# Designing a nanobody against a ketoreductase domain-containing protein

Our target is a ketoreductase (KR) domain-containing protein from Aphanomyces euteiches.

The target sequence: MTFSTAEMPDQTGHVAIVTGGTAGLGFESVLELARKGCHVIFTARNKARGEETIPRLKQMLPPAATSIVENAVADNADLASIEVFADAFLARNLPLHILLLNAGVAFAPYQEIHGVELTLFVNHVAHHLLATKLLPVLVRSAPSRVVIVSSGAHGTVKTLDLDLPGDE

The starting nanobody, numbered sequentially along the chain: QVQLVEYGGGSVQAGGYLRLSCVASGSTSGINLMGWYRQAPGKERELVASIVDDGYINYADSVKGRFTISRDNAKNTVYLQMNSLKPEDTAVYYCAAIRYGRRPGRYWGQGTQVTVSS

The predicted pose of the binder on its target:
Amino acid sequence: MTFSTAEMPDQTGHVAIVTGGTAGLGFESVLELARKGCHVIFTARNKARGEETIPRLKQMLPPAATSIVENAVADNADLASIEVFADAFLARNLPLHILLLNAGVAFAPYQEIHGVELTLFVNHVAHHLLATKLLPVLVRSAPSRVVIVSSGAHGTVKTLDLDLPGDE
Amino acid sequence: QVQLVEYGGGSVQAGGYLRLSCVASGSTSGINLMGWYRQAPGKERELVASIVDDGYINYADSVKGRFTISRDNAKNTVYLQMNSLKPEDTAVYYCAAIRYGRRPGRYWGQGTQVTVSS
Repeated sequence: MTFSTAEMPDQTGHVAIVTGGTAGLGFESVLELARKGCHVIFTARNKARGEETIPRLKQMLPPAATSIVENAVADNADLASIEVFADAFLARNLPLHILLLNAGVAFAPYQEIHGVELTLFVNHVAHHLLATKLLPVLVRSAPSRVVIVSSGAHGTVKTLDLDLPGDE
Repeated sequence: QVQLVEYGGGSVQAGGYLRLSCVASGSTSGINLMGWYRQAPGKERELVASIVDDGYINYADSVKGRFTISRDNAKNTVYLQMNSLKPEDTAVYYCAAIRYGRRPGRYWGQGTQVTVSS
């Protein structure tokens, strides 16, 4: 794992979106961002998974934490849900400083190698759609960052930093 | 700098009500989050309620259904309506504000005492 929130500065006053925040690396990322003061919106496949995750996060935050953790529904297998989520976020007129694109849902019951490849492809399309829709707010909120966490065997992380160019 | 001043604290009997207000002044542009925290003697400061300028609201479980937070963005003021007060609500109540964006900031008020007698 090359991405680490331990090196992250204070995130008070910053807003982050974390896809797939109900378990694993996504959950840990939401927790660490919130511990740094960030306003975190994490996605879950459905409302029930998001709702059960909130108490778990709050138990692990200090009572005086000024961070916000919210859940939202966005399912990589349902591109319409990605659009609905993105549009709802944009309507709030919040900035966006971190977009963490975590690994998505696996398609069951895919066959061996080909099933894994199709799953990675669909999750790539969902993340691309989300990033594309959110790019204007990411640019407007610079400095901002897009972090892509692969669900492959090695857990690859890619980071894109967005800075405002000089007044060009 | 942002200055926060709390109003409305005081003493009340259990079952009563109080309304707190907090007025933000100074460099208030870009304040997205305002909220209330409280600290009872011997306890850690804890969230009571917070509200984002888009209307998103977060309550502590211990006050849900009894307290209502609201915000007047034009007056840079946040309110806390406190109903069905209990002795365990006795605390110093602090207003908080957070500026989002490029120049983030976290600001606290001086606090106002709320005392609920049994």

Every structure here, and the effect of every mutation, comes from computer prediction rather than measurement.

## Trial 1: Tyr56→Trp

We begin in the binder's CDR2 with Tyr56→Trp. The tyrosine rests against Ile68 and Glu70, on a strand of the target.

Predicted binding is improved, and this becomes the parent sequence. Tryptophan keeps both partners, and its broader ring probably covers them more fully. Elsewhere, the binder's Tyr100 loses contact with target Leu94.

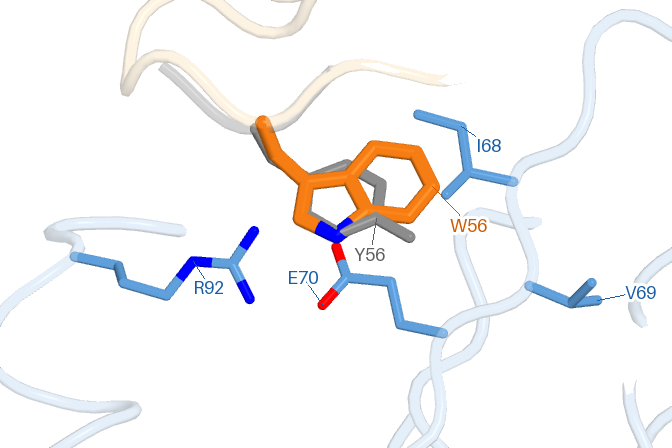
Tyr56→Trp beside target Ile68 and Glu70, with the old side chain gray, the new one orange and target residues blue. These views use one predicted model apiece and draw its polar contacts as dashes; the text follows the consensus of the predictions, so the two can differ.

## Trial 2: Arg106→Asn

Now to CDR3, for Arg106→Asn. The arginine lies against the target's loop residues Thr12 and Thr66 and hydrogen-bonds to both.

The variant ranks far lower and has no reliable pose, so we keep the parent. Asparagine can form hydrogen bonds too, but is probably too short to reach both threonines.

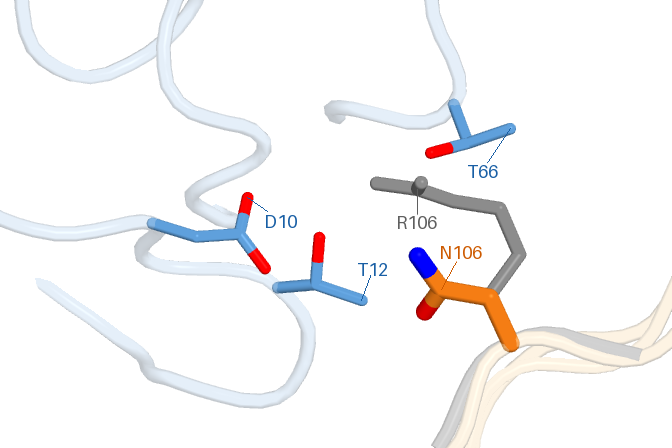
Arg106→Asn with target Asp10, Thr12 and Thr66.

## Trial 3: Trp56→Ser

Trp56→Ser replaces the ring that covers target Ile68 and Glu70.

This is expected to be a much weaker binder, and its placement is uncertain. A small serine presumably leaves that patch of strand bare. Tryptophan stays.

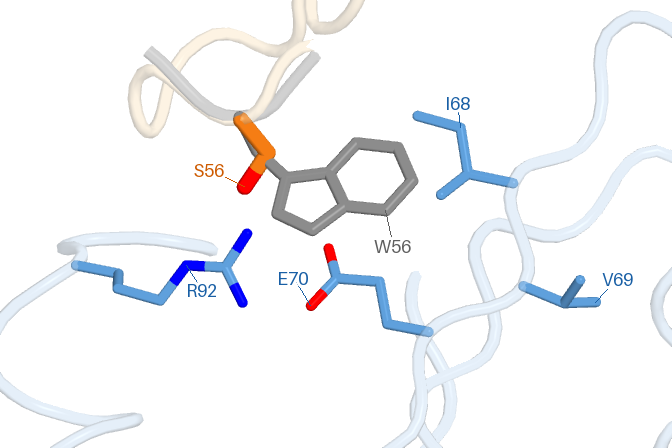
Trp56→Ser near target Ile68 and Glu70.

## Trial 4: Asn58→Arg

Next comes Asn58→Arg in CDR2. The binder's asparagine hydrogen-bonds to a helix residue that happens to share its number, target Lys58.

The calculation strongly disfavors the mutation, and we drop it. There is no dependable complex to inspect, but arginine would likely lose that bond and put one positive charge beside another.

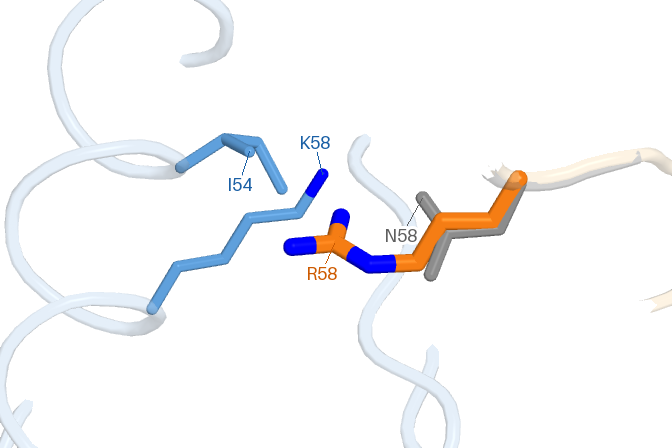
Asn58→Arg with target Ile54 and Lys58.

## Trial 5: Asn32→Ala and Tyr100→His

Here we have two mutations, Asn32→Ala in CDR1 and Tyr100→His in CDR3. Asn32 only grazes target Leu94. Tyr100 nestles among target Gly13, Val15, His39 and Pro95, with a hydrogen bond to His39.

Predicted binding is sharply reduced, the pose becomes uncertain, and neither mutation is kept. Histidine may be too short to fill the tyrosine's place, though we cannot separate the two changes.

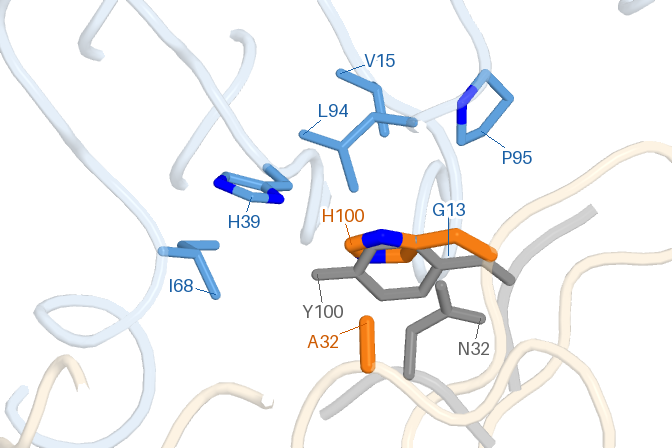
Tyr100→His and Asn32→Ala with target Gly13, Val15, His39, Leu94 and Pro95.

## Trial 6: Leu33→Tyr

In CDR1, Leu33→Tyr changes another residue that leans on target Ile68.

Predicted binding is essentially unchanged, so the parent keeps its leucine. Tyrosine also meets Ile68, and the binder's Tyr100 regains target Leu94. There seems to be room for a ring here, with little to gain from it.

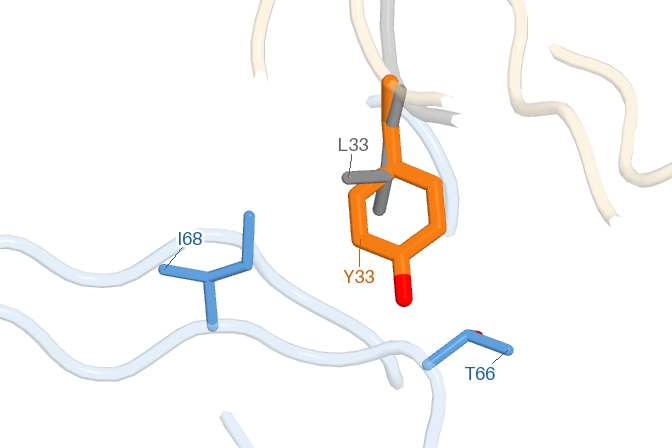
Leu33→Tyr beside target Thr66 and Ile68.

## Trial 7: Asp54→Tyr

Back in CDR2, consider Asp54→Tyr. The aspartate sits against Arg92, on a target helix, and forms a salt bridge with it.

This is predicted to weaken binding greatly, with no trustworthy pose, and is discarded. A bulky, neutral ring cannot supply the charge pairing, which is the likely cost.

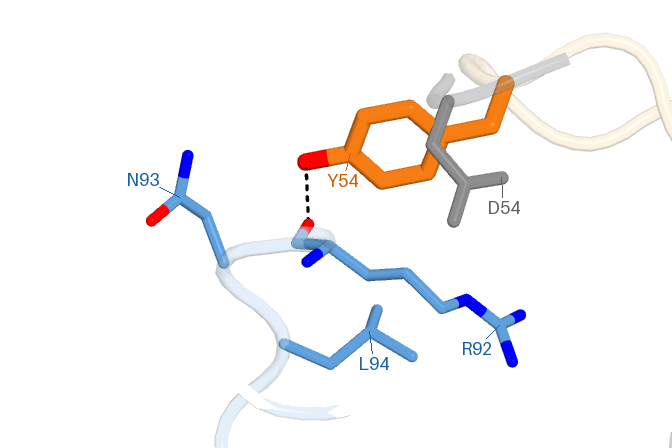
Asp54→Tyr near target Arg92, Asn93 and Leu94.

## Trial 8: Trp56→Asn

Trp56→Asn puts an amide where the ring meets target Ile68 and Glu70.

It ranks far below the parent, which we retain, and cannot be placed with confidence. Like serine, asparagine is small and polar, suggesting that this patch needs a broad packing surface.

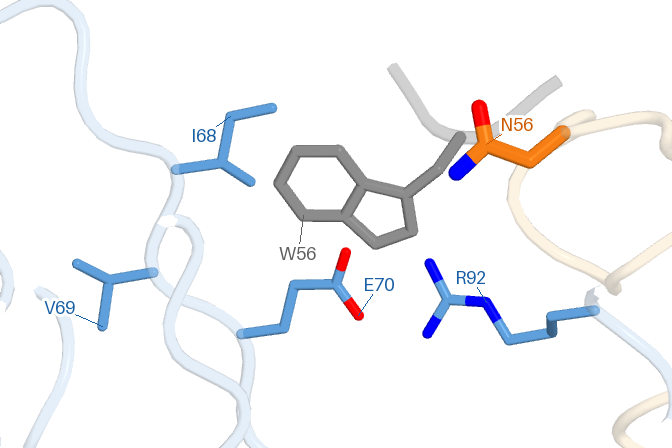
Trp56→Asn with target Ile68 and Glu70.

## Trial 9: Val52→Tyr

Also in CDR2 is Val52→Tyr. The valine lightly brushes target His39, Ile68 and Leu94.

The calculation heavily disfavors the variant and finds no convincing pose, so valine stays. Light contact need not mean spare room: a ring may crowd those three neighbors.

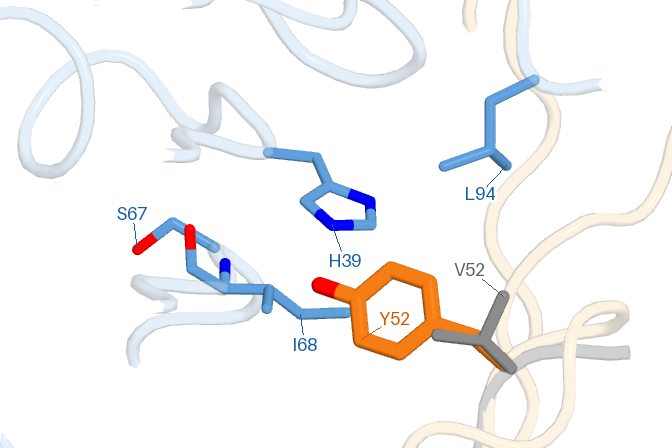
Val52→Tyr among target His39, Ile68 and Leu94.

## Trial 10: Leu33→Arg and Trp56→Ser

This trial combines Leu33→Arg with Trp56→Ser. Both original residues touch target Ile68, and the tryptophan also reaches Glu70.

We expect a much weaker binder, with no settled pose, and carry neither forward. Ser56 caused a large drop on its own, so we learn little about Arg33.

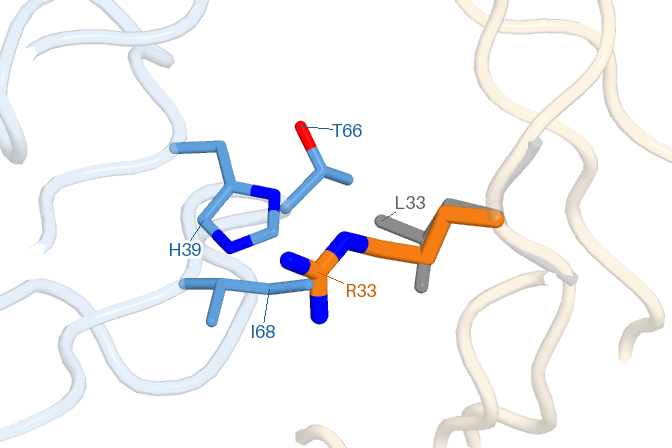
Leu33→Arg near target His39, Thr66 and Ile68.

## Trial 11: Gly105→Ala

Gly105→Ala adds a methyl group in CDR3, where the glycine just skims target Thr12.

The variant ranks higher and becomes the parent sequence. Alanine has no consistent contact with the target, so contacts do not explain the gain. It may restrict the loop's flexibility in a useful way.

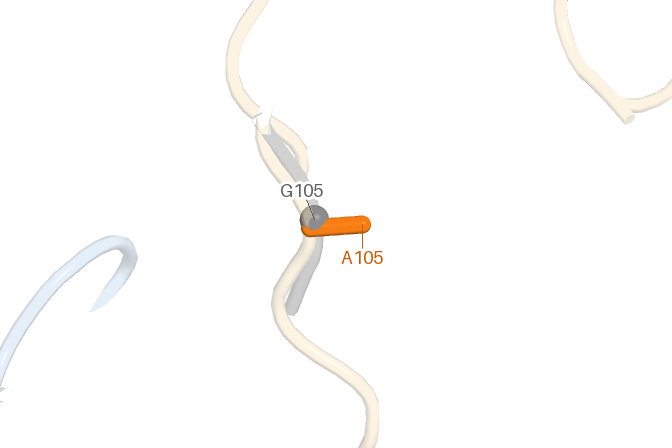
A close-up of Gly105→Ala, with no target residue near enough to be drawn.

## Trial 12: Arg102→Leu

Nearby in CDR3 is Arg102→Leu. In the current parent, this arginine lies against target Leu164.

Predicted binding is greatly reduced, the pose is unreliable, and arginine stays. Pairing two leucines sounds reasonable, but the arginine's reach or charge may matter more. That one contact does not account for so large a loss.

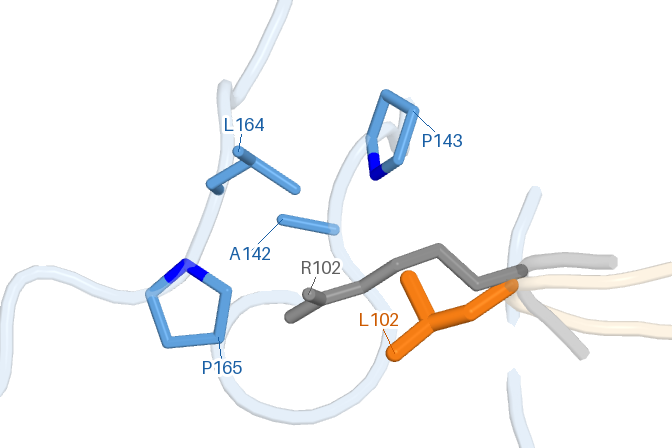
Arg102→Leu with target Pro143, Leu164 and Pro165.

## Trial 13: Arg106→Gln

Arg106→Gln revisits the residue that hydrogen-bonds to target Thr12 and Thr66.

It ranks far lower, with no clear placement, and is set aside. Glutamine is longer than asparagine, yet neither substitutes for arginine. Bridging the threonines probably takes arginine's length and its multiple hydrogen-bond donors.

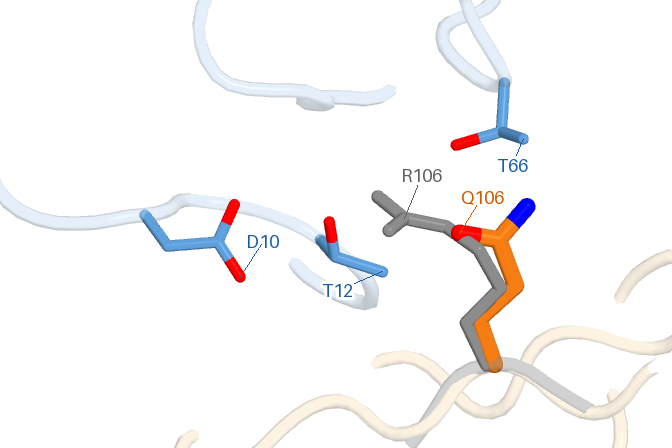
Arg106→Gln near target Asp10, Thr12 and Thr66.

## Trial 14: Tyr59→Leu and Pro104→Gly

Now we pair Tyr59→Leu in CDR2 with Pro104→Gly in CDR3. The tyrosine makes only glancing contact with target Lys58, while the proline rests on target Gly13.

The calculation favors the pair, and both enter the parent sequence. Leu59 has no persistent target contact, and Gly104 merely grazes Thr12 and Gly13. But the binder's Gly101 and Arg102 gain backbone hydrogen bonds to target His14, and Arg102 trades target Leu164 for Pro143. Removing the rigid proline may let CDR3 settle closer, although neither mutation is tested alone.

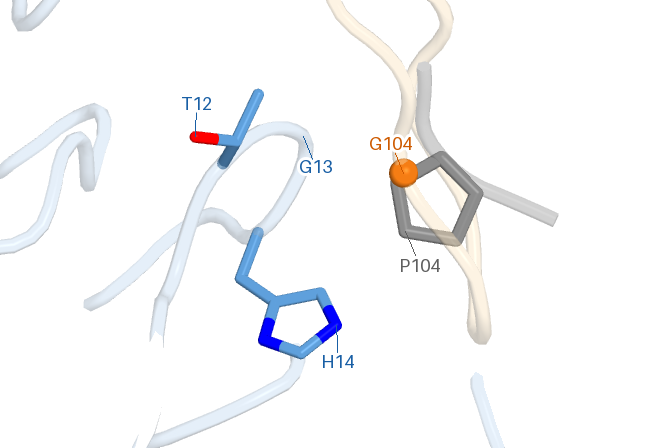
Pro104→Gly beside target Thr12, Gly13 and His14.

## Trial 15: Trp56→Arg and Arg99→Thr

Trp56→Arg comes together with Arg99→Thr in CDR3. The tryptophan covers target Ile68 and Glu70, and Arg99 has slight contact with target Gly13.

The pair is predicted to weaken binding substantially, gives no credible pose, and is dropped. Arginine might have paired with Glu70, but losing the ring fits the earlier declines at position 56. Thr99 could also contribute.

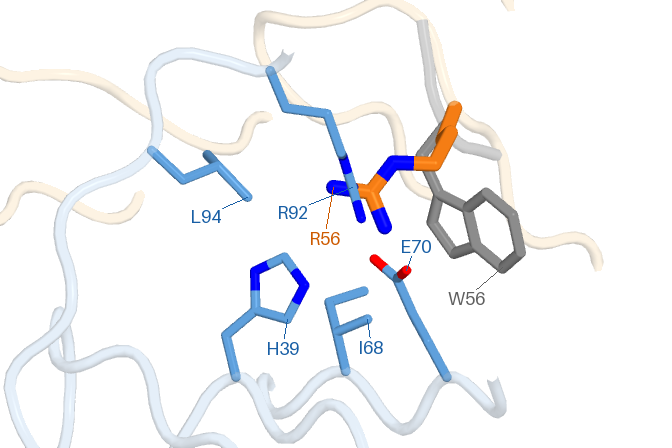
Trp56→Arg with target Ile68, Glu70 and Arg92.

## Trial 16: Tyr100→Leu

Tyr100→Leu changes the side chain that sits among target Gly13, Val15, His39 and Pro95 and hydrogen-bonds to His39.

The variant ranks much lower and its pose is uncertain, so tyrosine remains. Leucine is hydrophobic but lacks both the flat ring and the hydroxyl, and either may be important here.

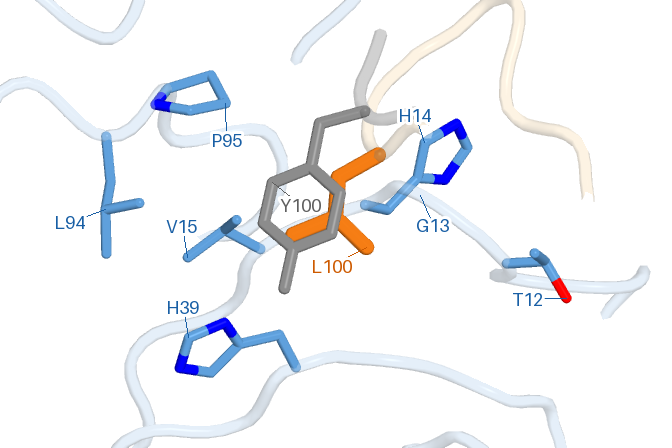
Tyr100→Leu among target Gly13, Val15, His39 and Pro95.

## Trial 17: Ser50→Leu and Asp54→Gln

Ser50→Leu and Asp54→Gln both fall in CDR2. The serine scarcely reaches target Ile68, and the aspartate makes the salt bridge to target Arg92.

Predicted binding is strongly reduced, no reliable pose emerges, and we keep the parent. Glutamine, like tyrosine before it, removes the negative charge, though crowding by Leu50 is also possible.

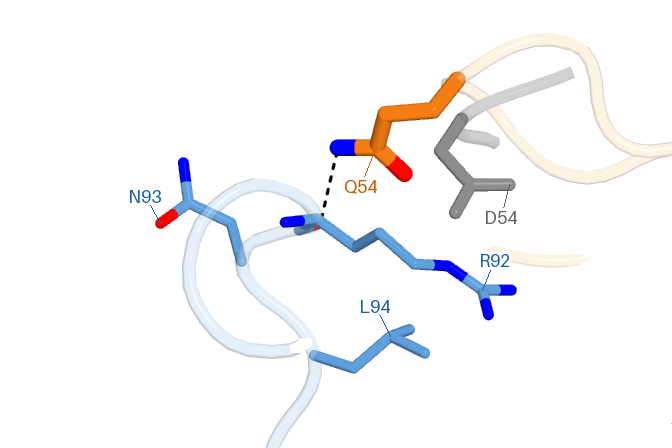
Asp54→Gln near target Arg92, Asn93 and Leu94.

## What the predictions favor

The best design comes from trial 14 and carries Tyr56→Trp, Tyr59→Leu, Pro104→Gly and Gly105→Ala. It ranks far above the start, with a confidently predicted interface.

Its sequence: QVQLVEYGGGSVQAGGYLRLSCVASGSTSGINLMGWYRQAPGKERELVASIVDDGWINLADSVKGRFTISRDNAKNTVYLQMNSLKPEDTAVYYCAAIRYGRRGARYWGQGTQVTVSS

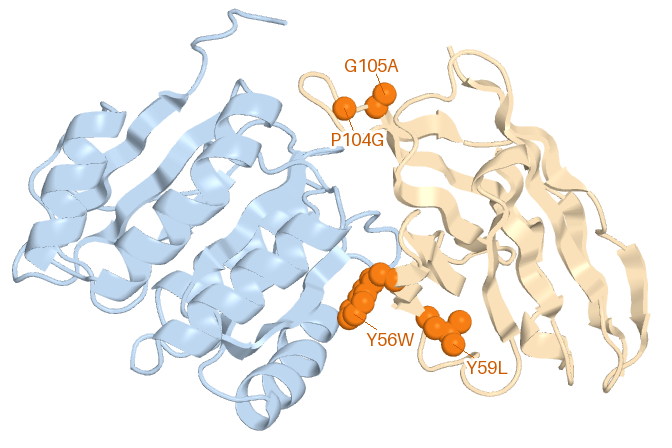
The final complex, with the target pale blue, the binder pale orange and the side chains that differ from the start as orange spheres.

So what does this target ask of a binder? Over the strand bearing target Ile68 and Glu70, the predictions favor a large aromatic at binder position 56, ideally tryptophan, with leucine or tyrosine at 33. They also favor Asp54 opposite target Arg92, and Asn58 accepting a hydrogen bond from target Lys58.

In CDR3, they favor Tyr100 against target Val15 and His39, and Arg106 spanning target Thr12 and Thr66. They favor keeping Arg102, which in the final model also forms a salt bridge with target Asp167. Ala105, and Gly104 together with Leu59, appear to help indirectly, perhaps by shaping the loop.

The binder's framework residues Tyr37, Arg45, Glu46, Leu47 and Trp108, along with Ile98 in CDR3, hold the target loop from Pro63 to Thr66. None is varied here, so their preferences remain open.

The calculations argue against small polar residues at binder position 56, shorter side chains at 100, 102 and 106, a bulky ring at 52, arginine at 58, and giving up the negative charge at 54.